# An antibody Fv against 6-carboxy-5,6,7,8-tetrahydropterin synthase

The target was 6-carboxy-5,6,7,8-tetrahydropterin synthase from Bacteroidota, possibly a single domain of the enzyme. The site was a largely helical surface with adjoining loops. Every structure and binding outcome described here was computed, and none was measured.

Target sequence: MAVRVIRKAYFNSAHRLYKKGWSDERNLDVFGKCSYPNFHGHNYTLELSVTGEVDLETGYVIDLKKLEMLIQSCVIEKLDHKNLNLDVPELSGKVPTVENVSIMIYEQIKPHFKDKNIQVTLHETNKNTAIYPAVL

Starting Fv: VH: QVQLVQSGAEVVKPGASVKVSCKASGYTFQLYTIHWVRQAPGQGLEWIGSIDILMDDINYAQKFQGRATLTVDTSISTAYMELSRLRSDDTAVYYCTRGPPAYPLVPDVWGKGTTVTVSS VL: DIVMTQTPLSLSVTPGQPASISCKSSQSLLSPFGDNDLSWYLQKPGQSPQSLIYKASNRFSGVPDRFSGSGSGTDFTLKISRVEAEDVGVYYCGQSYELPLTFGSGTKVEIK

Predicted structure:
């Protein structure tokens, strides 16, 4: 019987949504105020979802301490109090949208899971959320 | 300071086993993957296997499946690679190297190597 | 398994001159996020390998900026803008796209 468990984590980061090869006018047209050159910040909420079979001896899908340690080392240490454009090499060459940050987080976490499905839900604001992978 | 300190050189006979140790310091051992890579004299690098310590996920190259055994002792931050039924072409330097949590398949820091000589 | 092919097998360089090493993979190393899972290593004489570059173009901390990596998909290049005496050794490429990890045969770089 499969159960989905979710671990929440929080981090704050600054970013700017722009393309380096675009004019300021084009960036403003596409990204609006998110393209302003002084950067702006969000308090992100991460929900890391793990789906798997409940272990008959422990009653766990996954040890939540292990999941917390993984999130801390792969996500929090790399992103919290960081500038996503300047301090995060994994996002180099990408616009640091909530979509791209959610994909980055998934790709960092996925190699640690052999037989379980994971899904990243990343809240940029109380109104803006990305889910990756989208299916399931 | 991150270090991977490996056990000393071994000379063993064909058919025997060897167990190489790799003691980690300067970082949180259980968060990293340990890879084992060997290098025969005058040759390139050959991956033996890895252990994702946190997730307890062990993988071996097909060539070593059934002969190599990877273990860890987290209480002393030490990884072990045991290779059984040794033959002369197992003579090599055996390295441990770590893969960071965000890139577990990417070696970032290497041990100094352990020379294993299989001699009749 | 992914086969990694390096060229040249050896390279003699005048001090202060550039060097270039090619690495080709038997399949694309491009991940779904657009990263190329290719690393470069240097093994100096009598030493263990040291990691220089990950994800095709990112230098590890402490690696001099005269080392640069480029390429995508199946074709990758390591460049040393001005070779110094301390750069002598064998350079390996290796893929981190999937297990088993696989490596090129190495390129020996010497000073002439």

Numbering runs sequentially along each chain. Initially, the heavy chain lay against target K66–K78, E90 and P111–K114, while light-chain CDR-L1 met target L91, K94 and N100–E107. Each variant was built from, and compared with, the best design so far, called the incumbent.

## CDR-H3 and neighbouring loops

Heavy-chain Y103S and P104I, both in CDR-H3, were predicted to be beneficial. Y103 had packed against and hydrogen-bonded to target E90, whereas serine made no lasting contact. P104 had rested on target P111 and H112, and isoleucine stayed against P111. Heavy-chain A102 gained contact with target C74, while light-chain F33 lost a backbone hydrogen bond to target K94. These contacts hardly explain the gain, though removing a rigid proline may have let the loop settle differently. Both mutations were kept.

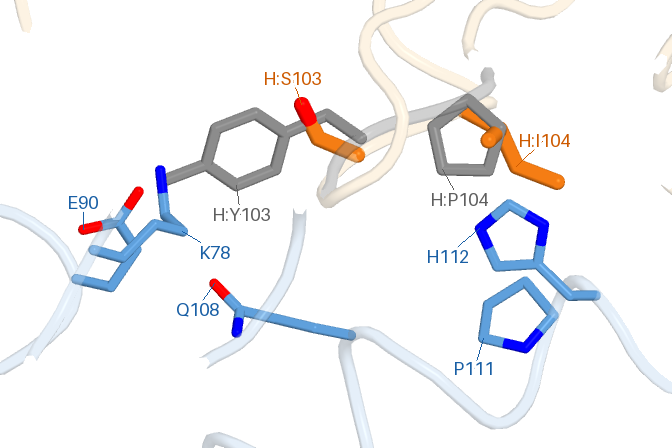
Heavy-chain Y103S and P104I near target E90, P111 and H112, with old side chains gray, new ones orange and target residues blue. Dashes in these pictures mark polar contacts in a single prediction; a bond that most other predictions lack is treated as absent in the text.

Heavy-chain L31V, I58V and A102L with light-chain P32L scored far below the incumbent. Heavy-chain L31 had touched target M69, I58 had grazed target K114, and A102 had sat against target C74, K78 and Q108. Light-chain P32 had met target E107. The variant could not be placed reliably on the target, so crowding by leucine in alanine's small space is only one possible explanation.

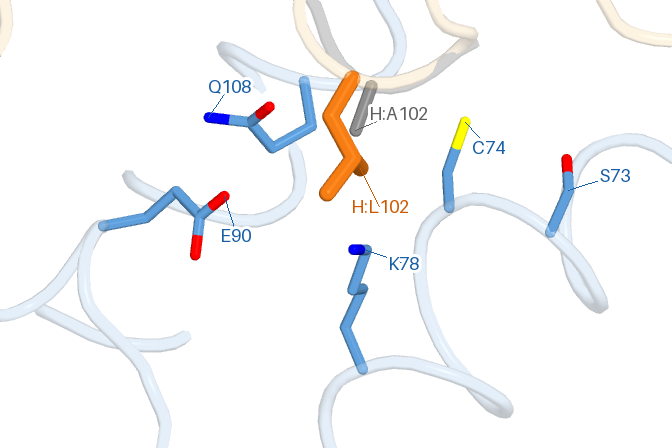
Heavy-chain A102L with target C74, K78 and Q108.

Heavy-chain D57N and I104N were predicted to be neutral and were not kept. In CDR-H2, asparagine 57 still lay against target K114 but lacked the charge for aspartate's salt bridge. Asparagine 104 contacted target H112 instead of P111, and heavy-chain I58 gained a backbone hydrogen bond to target K114. Gains and losses may have cancelled.

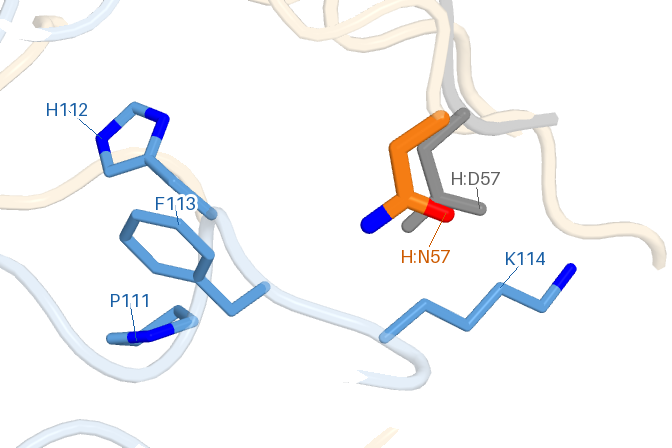
Heavy-chain D57N beside target H112 and K114.

## CDR-L1 and the heavy-chain contacts around target H112

A variant combining heavy-chain Q30I and D57N with light-chain S31T and F33I was superior by the score and became the incumbent. Heavy-chain I30 preserved glutamine's contact with target M69, offering methionine a nonpolar partner. Heavy-chain N57 exchanged the salt bridge to target K114 for a hydrogen bond to the target H112 backbone, and neighbouring I58 bonded through its backbone to K114. Light-chain I33, smaller than phenylalanine, retained target K94, N100 and I103 but lost L91 and M104. Light-chain position 31 had no persistent contact either way. No single mutation could be credited.

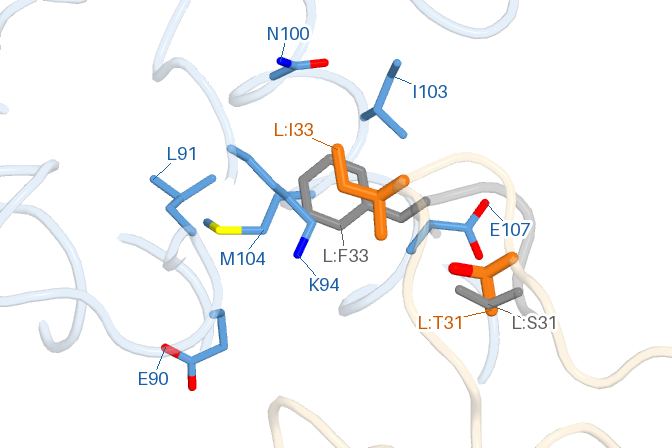
Light-chain S31T and F33I near target K94, N100, I103 and M104.

Heavy-chain N57E and P101T were predicted to destabilize the complex severely, leaving no dependable binding geometry. N57 had bonded to the target H112 backbone, while P101 had rested on target S73 and made a backbone hydrogen bond to H112. Glutamate cannot donate a hydrogen bond as asparagine does, and threonine lacks proline's rigidity, so either mutation could have disturbed this region.

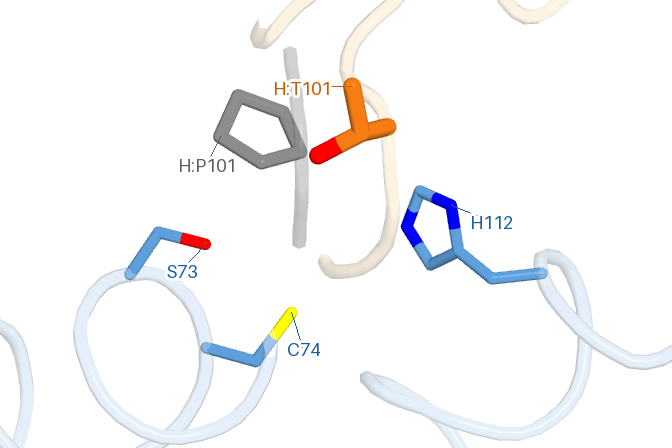
Heavy-chain P101T with target S73, C74 and H112.

With heavy-chain L105Y and light-chain D35N, the design scored above the incumbent. Leucine 105 had made no stable contact, but tyrosine reached target P111, and aromatic rings often stack well on proline. Light-chain D35 had formed a salt bridge with target K94; asparagine instead hydrogen-bonded to K94 and the target E90 backbone. Light-chain T31 and the I33 backbone gained hydrogen bonds to target E107, although I33 left target K94 and heavy-chain A102 left target C74. Removing a negative charge near the target's glutamates may have helped, as may the new ring. Both mutations were carried forward.

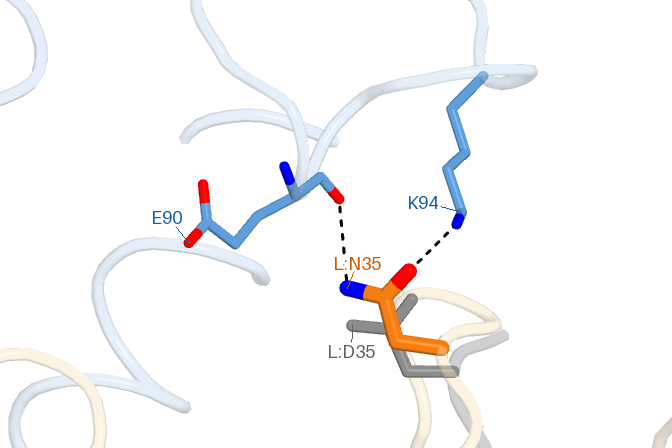
Light-chain D35N beside target E90 and K94.

## The light-chain surface and CDR-H2 position 58

Light-chain I33L and Y54L scored level with the incumbent, which stayed. Leucine 33 kept target N100, I103, M104 and the backbone bond to E107, trading packing on E107 for L91 and K94. Framework Y54 had only brushed target P89 and E90, and leucine lost that touch. Light-chain P32 and K55 also lost contact with target E107 and E90, respectively. The patch appeared to accept either aliphatic residue at 33.

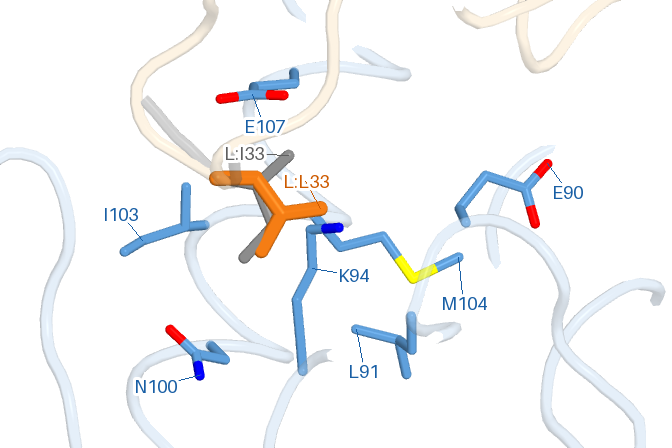
Light-chain I33L among target L91, K94, N100, I103, M104 and E107.

Heavy-chain I58T with light-chain N35R was predicted to be neutral and was set aside. Threonine preserved the backbone bond to target K114. Arginine replaced the hydrogen bonds to target E90 and K94 with a salt bridge to E107. Heavy-chain L31 lost target M69, and A102 lost target K78 and Q108, perhaps offsetting the new charge pair.

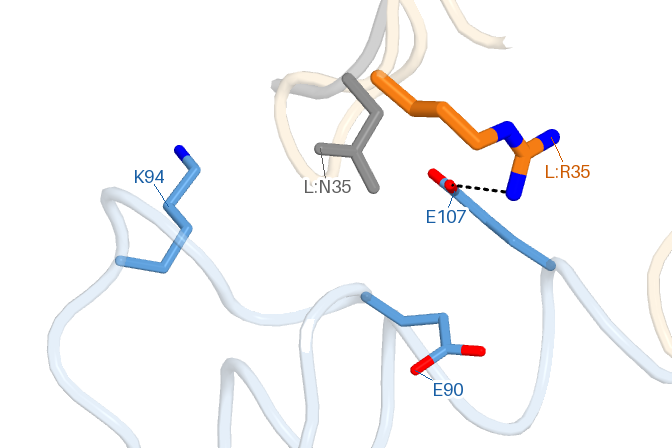
Light-chain N35R with target E90, K94 and E107.

Heavy-chain I58F and light-chain Y54T left the score essentially unchanged and were not adopted. Phenylalanine maintained the bond to target K114, as expected of an interaction made through the backbone. Threonine gave up tyrosine's marginal contact with target P89 and E90, and light-chain K55 again lost E90, at no evident cost.

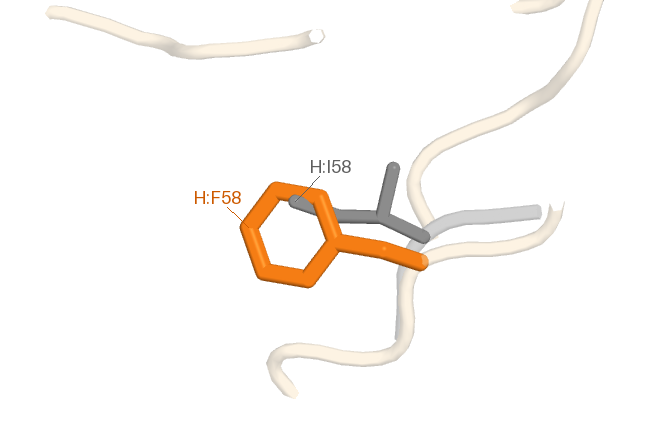
Heavy-chain I58F, with no target residue close enough to be drawn.

## The heavy-chain face from target M69 to K114

Heavy-chain D52F and N57T were predicted to be deleterious. Both original CDR-H2 residues had hydrogen-bonded to target H112. Phenylalanine, which has no polar group, merely skimmed target P111, and threonine lay against target K114. Heavy-chain M55 gained target I62 while L54 lost target M69. Losing the polar contacts with H112 was the likeliest cause.

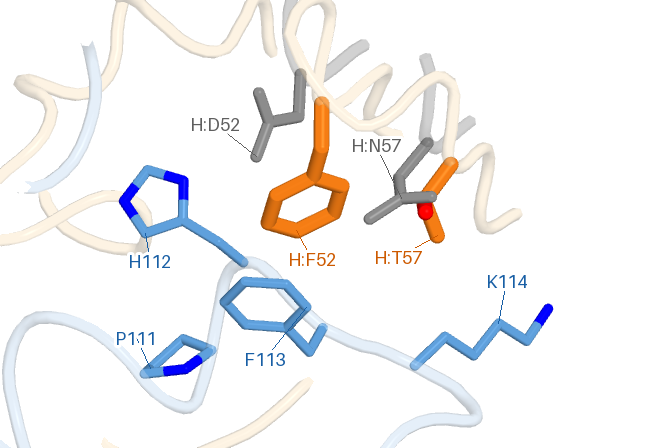
Heavy-chain D52F and N57T near target P111, H112 and K114.

Heavy-chain I30L and I58Y were neither superior nor inferior by the score, so the incumbent remained. Leucine met target M69 as its isomer had, and tyrosine retained the backbone bond to target K114, again suggesting that side chain 58 mattered little.

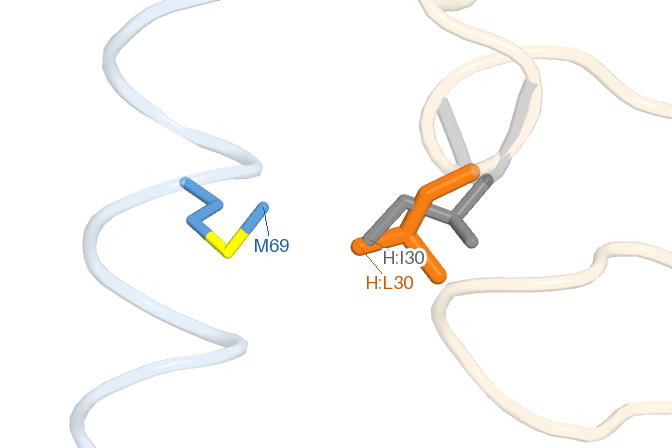
Heavy-chain I30L against target M69.

Heavy-chain I58V, N59D, A102T and Y105S together scored below the incumbent. Valine kept the backbone bond to target K114, and aspartate turned a glancing contact with that lysine into a salt bridge. Threonine 102 gave up alanine's packing on target K78 and Q108 and made a backbone bond to H112, while heavy-chain P101 and I104 lost their bond and packing, respectively, with that histidine. Serine 105 no longer reached target P111. Lost CDR-H3 packing probably outweighed the gains.

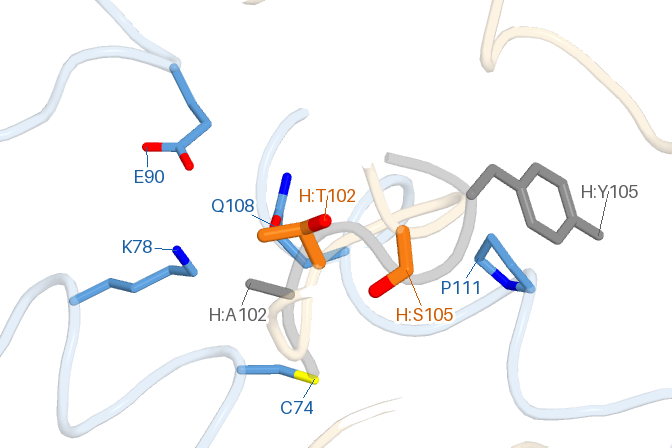
Heavy-chain A102T and Y105S with target K78, Q108 and P111.

The heavy-chain set L31M, D52G, I104E and Y105L was inferior by the score. Methionine 31 still met target M69, and glutamate 104 still met target P111 and H112, though it put a charge against proline. Glycine 52 lost the hydrogen bond to target H112, and leucine 105 lost P111. These losses may have mattered more than the new contacts of heavy-chain M55 with target I62, K66 and L70.

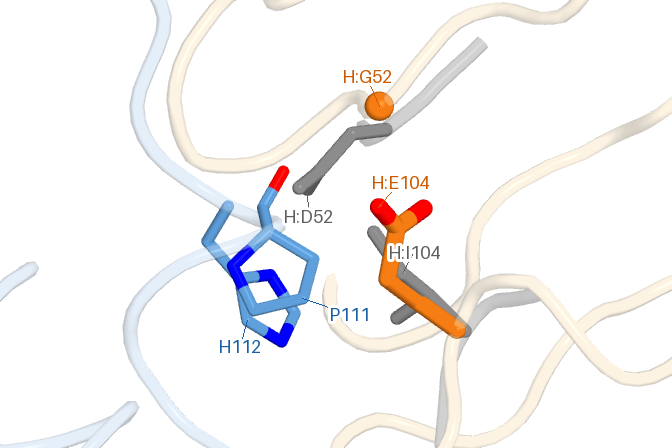
Heavy-chain D52G and I104E near target P111 and H112.

Heavy-chain M55S and N59D were predicted to destabilize the complex. Serine retained methionine's contacts with target H112 and F113 and added a hydrogen bond to the H112 backbone, while aspartate again paired with target K114. Heavy-chain D52 and A102 gained packing on target H112 and C74, respectively, but L54 lost its backbone bond to target K66. Serine may have been too small and polar for methionine's place beside F113.

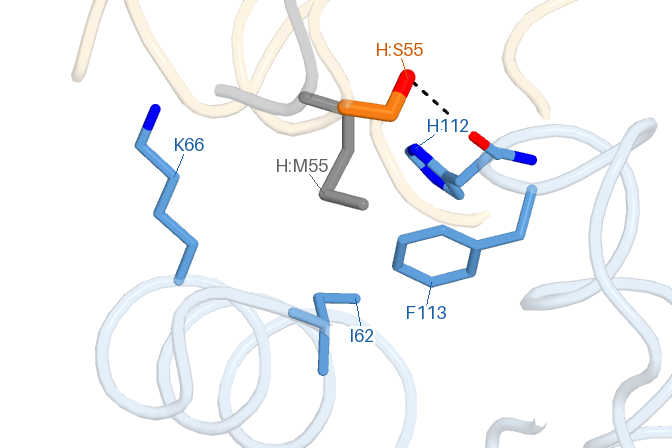
Heavy-chain M55S with target I62, K66, H112 and F113.

Heavy-chain N59D with light-chain G34D was predicted to be neutral and was not retained. Aspartate 59 again formed its salt bridge with target K114, and heavy-chain M55 gained target L70. Light-chain D34, like glycine, only grazed target K94. This result points toward M55S as the cause of the preceding loss, although G34D clouds the comparison.

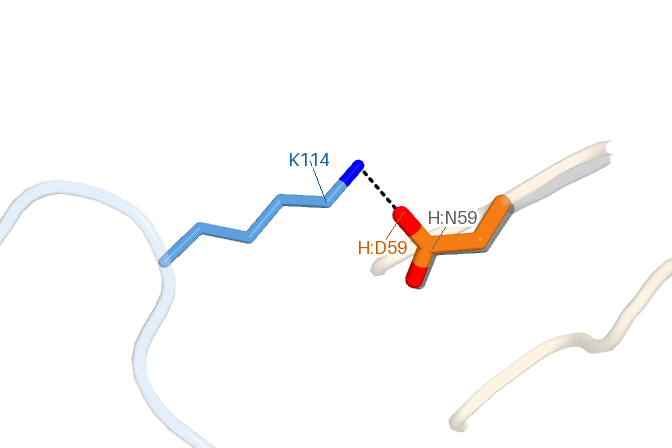
Heavy-chain N59D beside target K114.

## The whole interface

The best design carried heavy-chain Q30I, D57N, Y103S, P104I and L105Y with light-chain S31T, F33I and D35N. It scored far above the starting Fv, and its interface was predicted with confidence.

Final Fv: VH: QVQLVQSGAEVVKPGASVKVSCKASGYTFILYTIHWVRQAPGQGLEWIGSIDILMDNINYAQKFQGRATLTVDTSISTAYMELSRLRSDDTAVYYCTRGPPASIYVPDVWGKGTTVTVSS VL: DIVMTQTPLSLSVTPGQPASISCKSSQSLLTPIGNNDLSWYLQKPGQSPQSLIYKASNRFSGVPDRFSGSGSGTDFTLKISRVEAEDVGVYYCGQSYELPLTFGSGTKVEIK

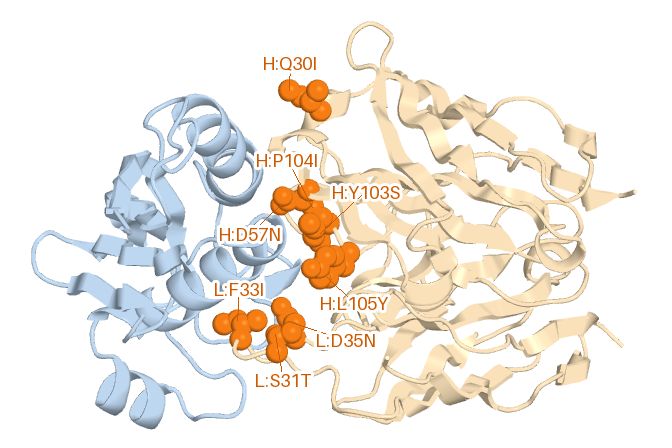
The final complex, with the target pale blue, the binder pale orange and side chains that differ from the start as orange spheres.

Because mutations came in groups, individual preferences remain inferences. Around target P111–F113, the predictions favored heavy-chain hydrogen-bonding residues at 52 and 57 (aspartate and asparagine), methionine at 55, proline at 101 and tyrosine at 105, with isoleucine alongside at 104. They also favored nonpolar heavy-chain residues at 30, 31 and 54 against target M69, and a small alanine at 102. On the light chain, they favored isoleucine or leucine at 33 against target N100, I103 and M104, threonine at 31 facing E107, and asparagine or arginine at 35 over aspartate.

Heavy-chain 58 and light-chain 54 appeared permissive, and salt bridges to target K114 brought no evident predicted advantage. The predictions argued against removing the heavy-chain polar contacts with target H112, shrinking heavy-chain 55 or 105, enlarging 102, or replacing P101.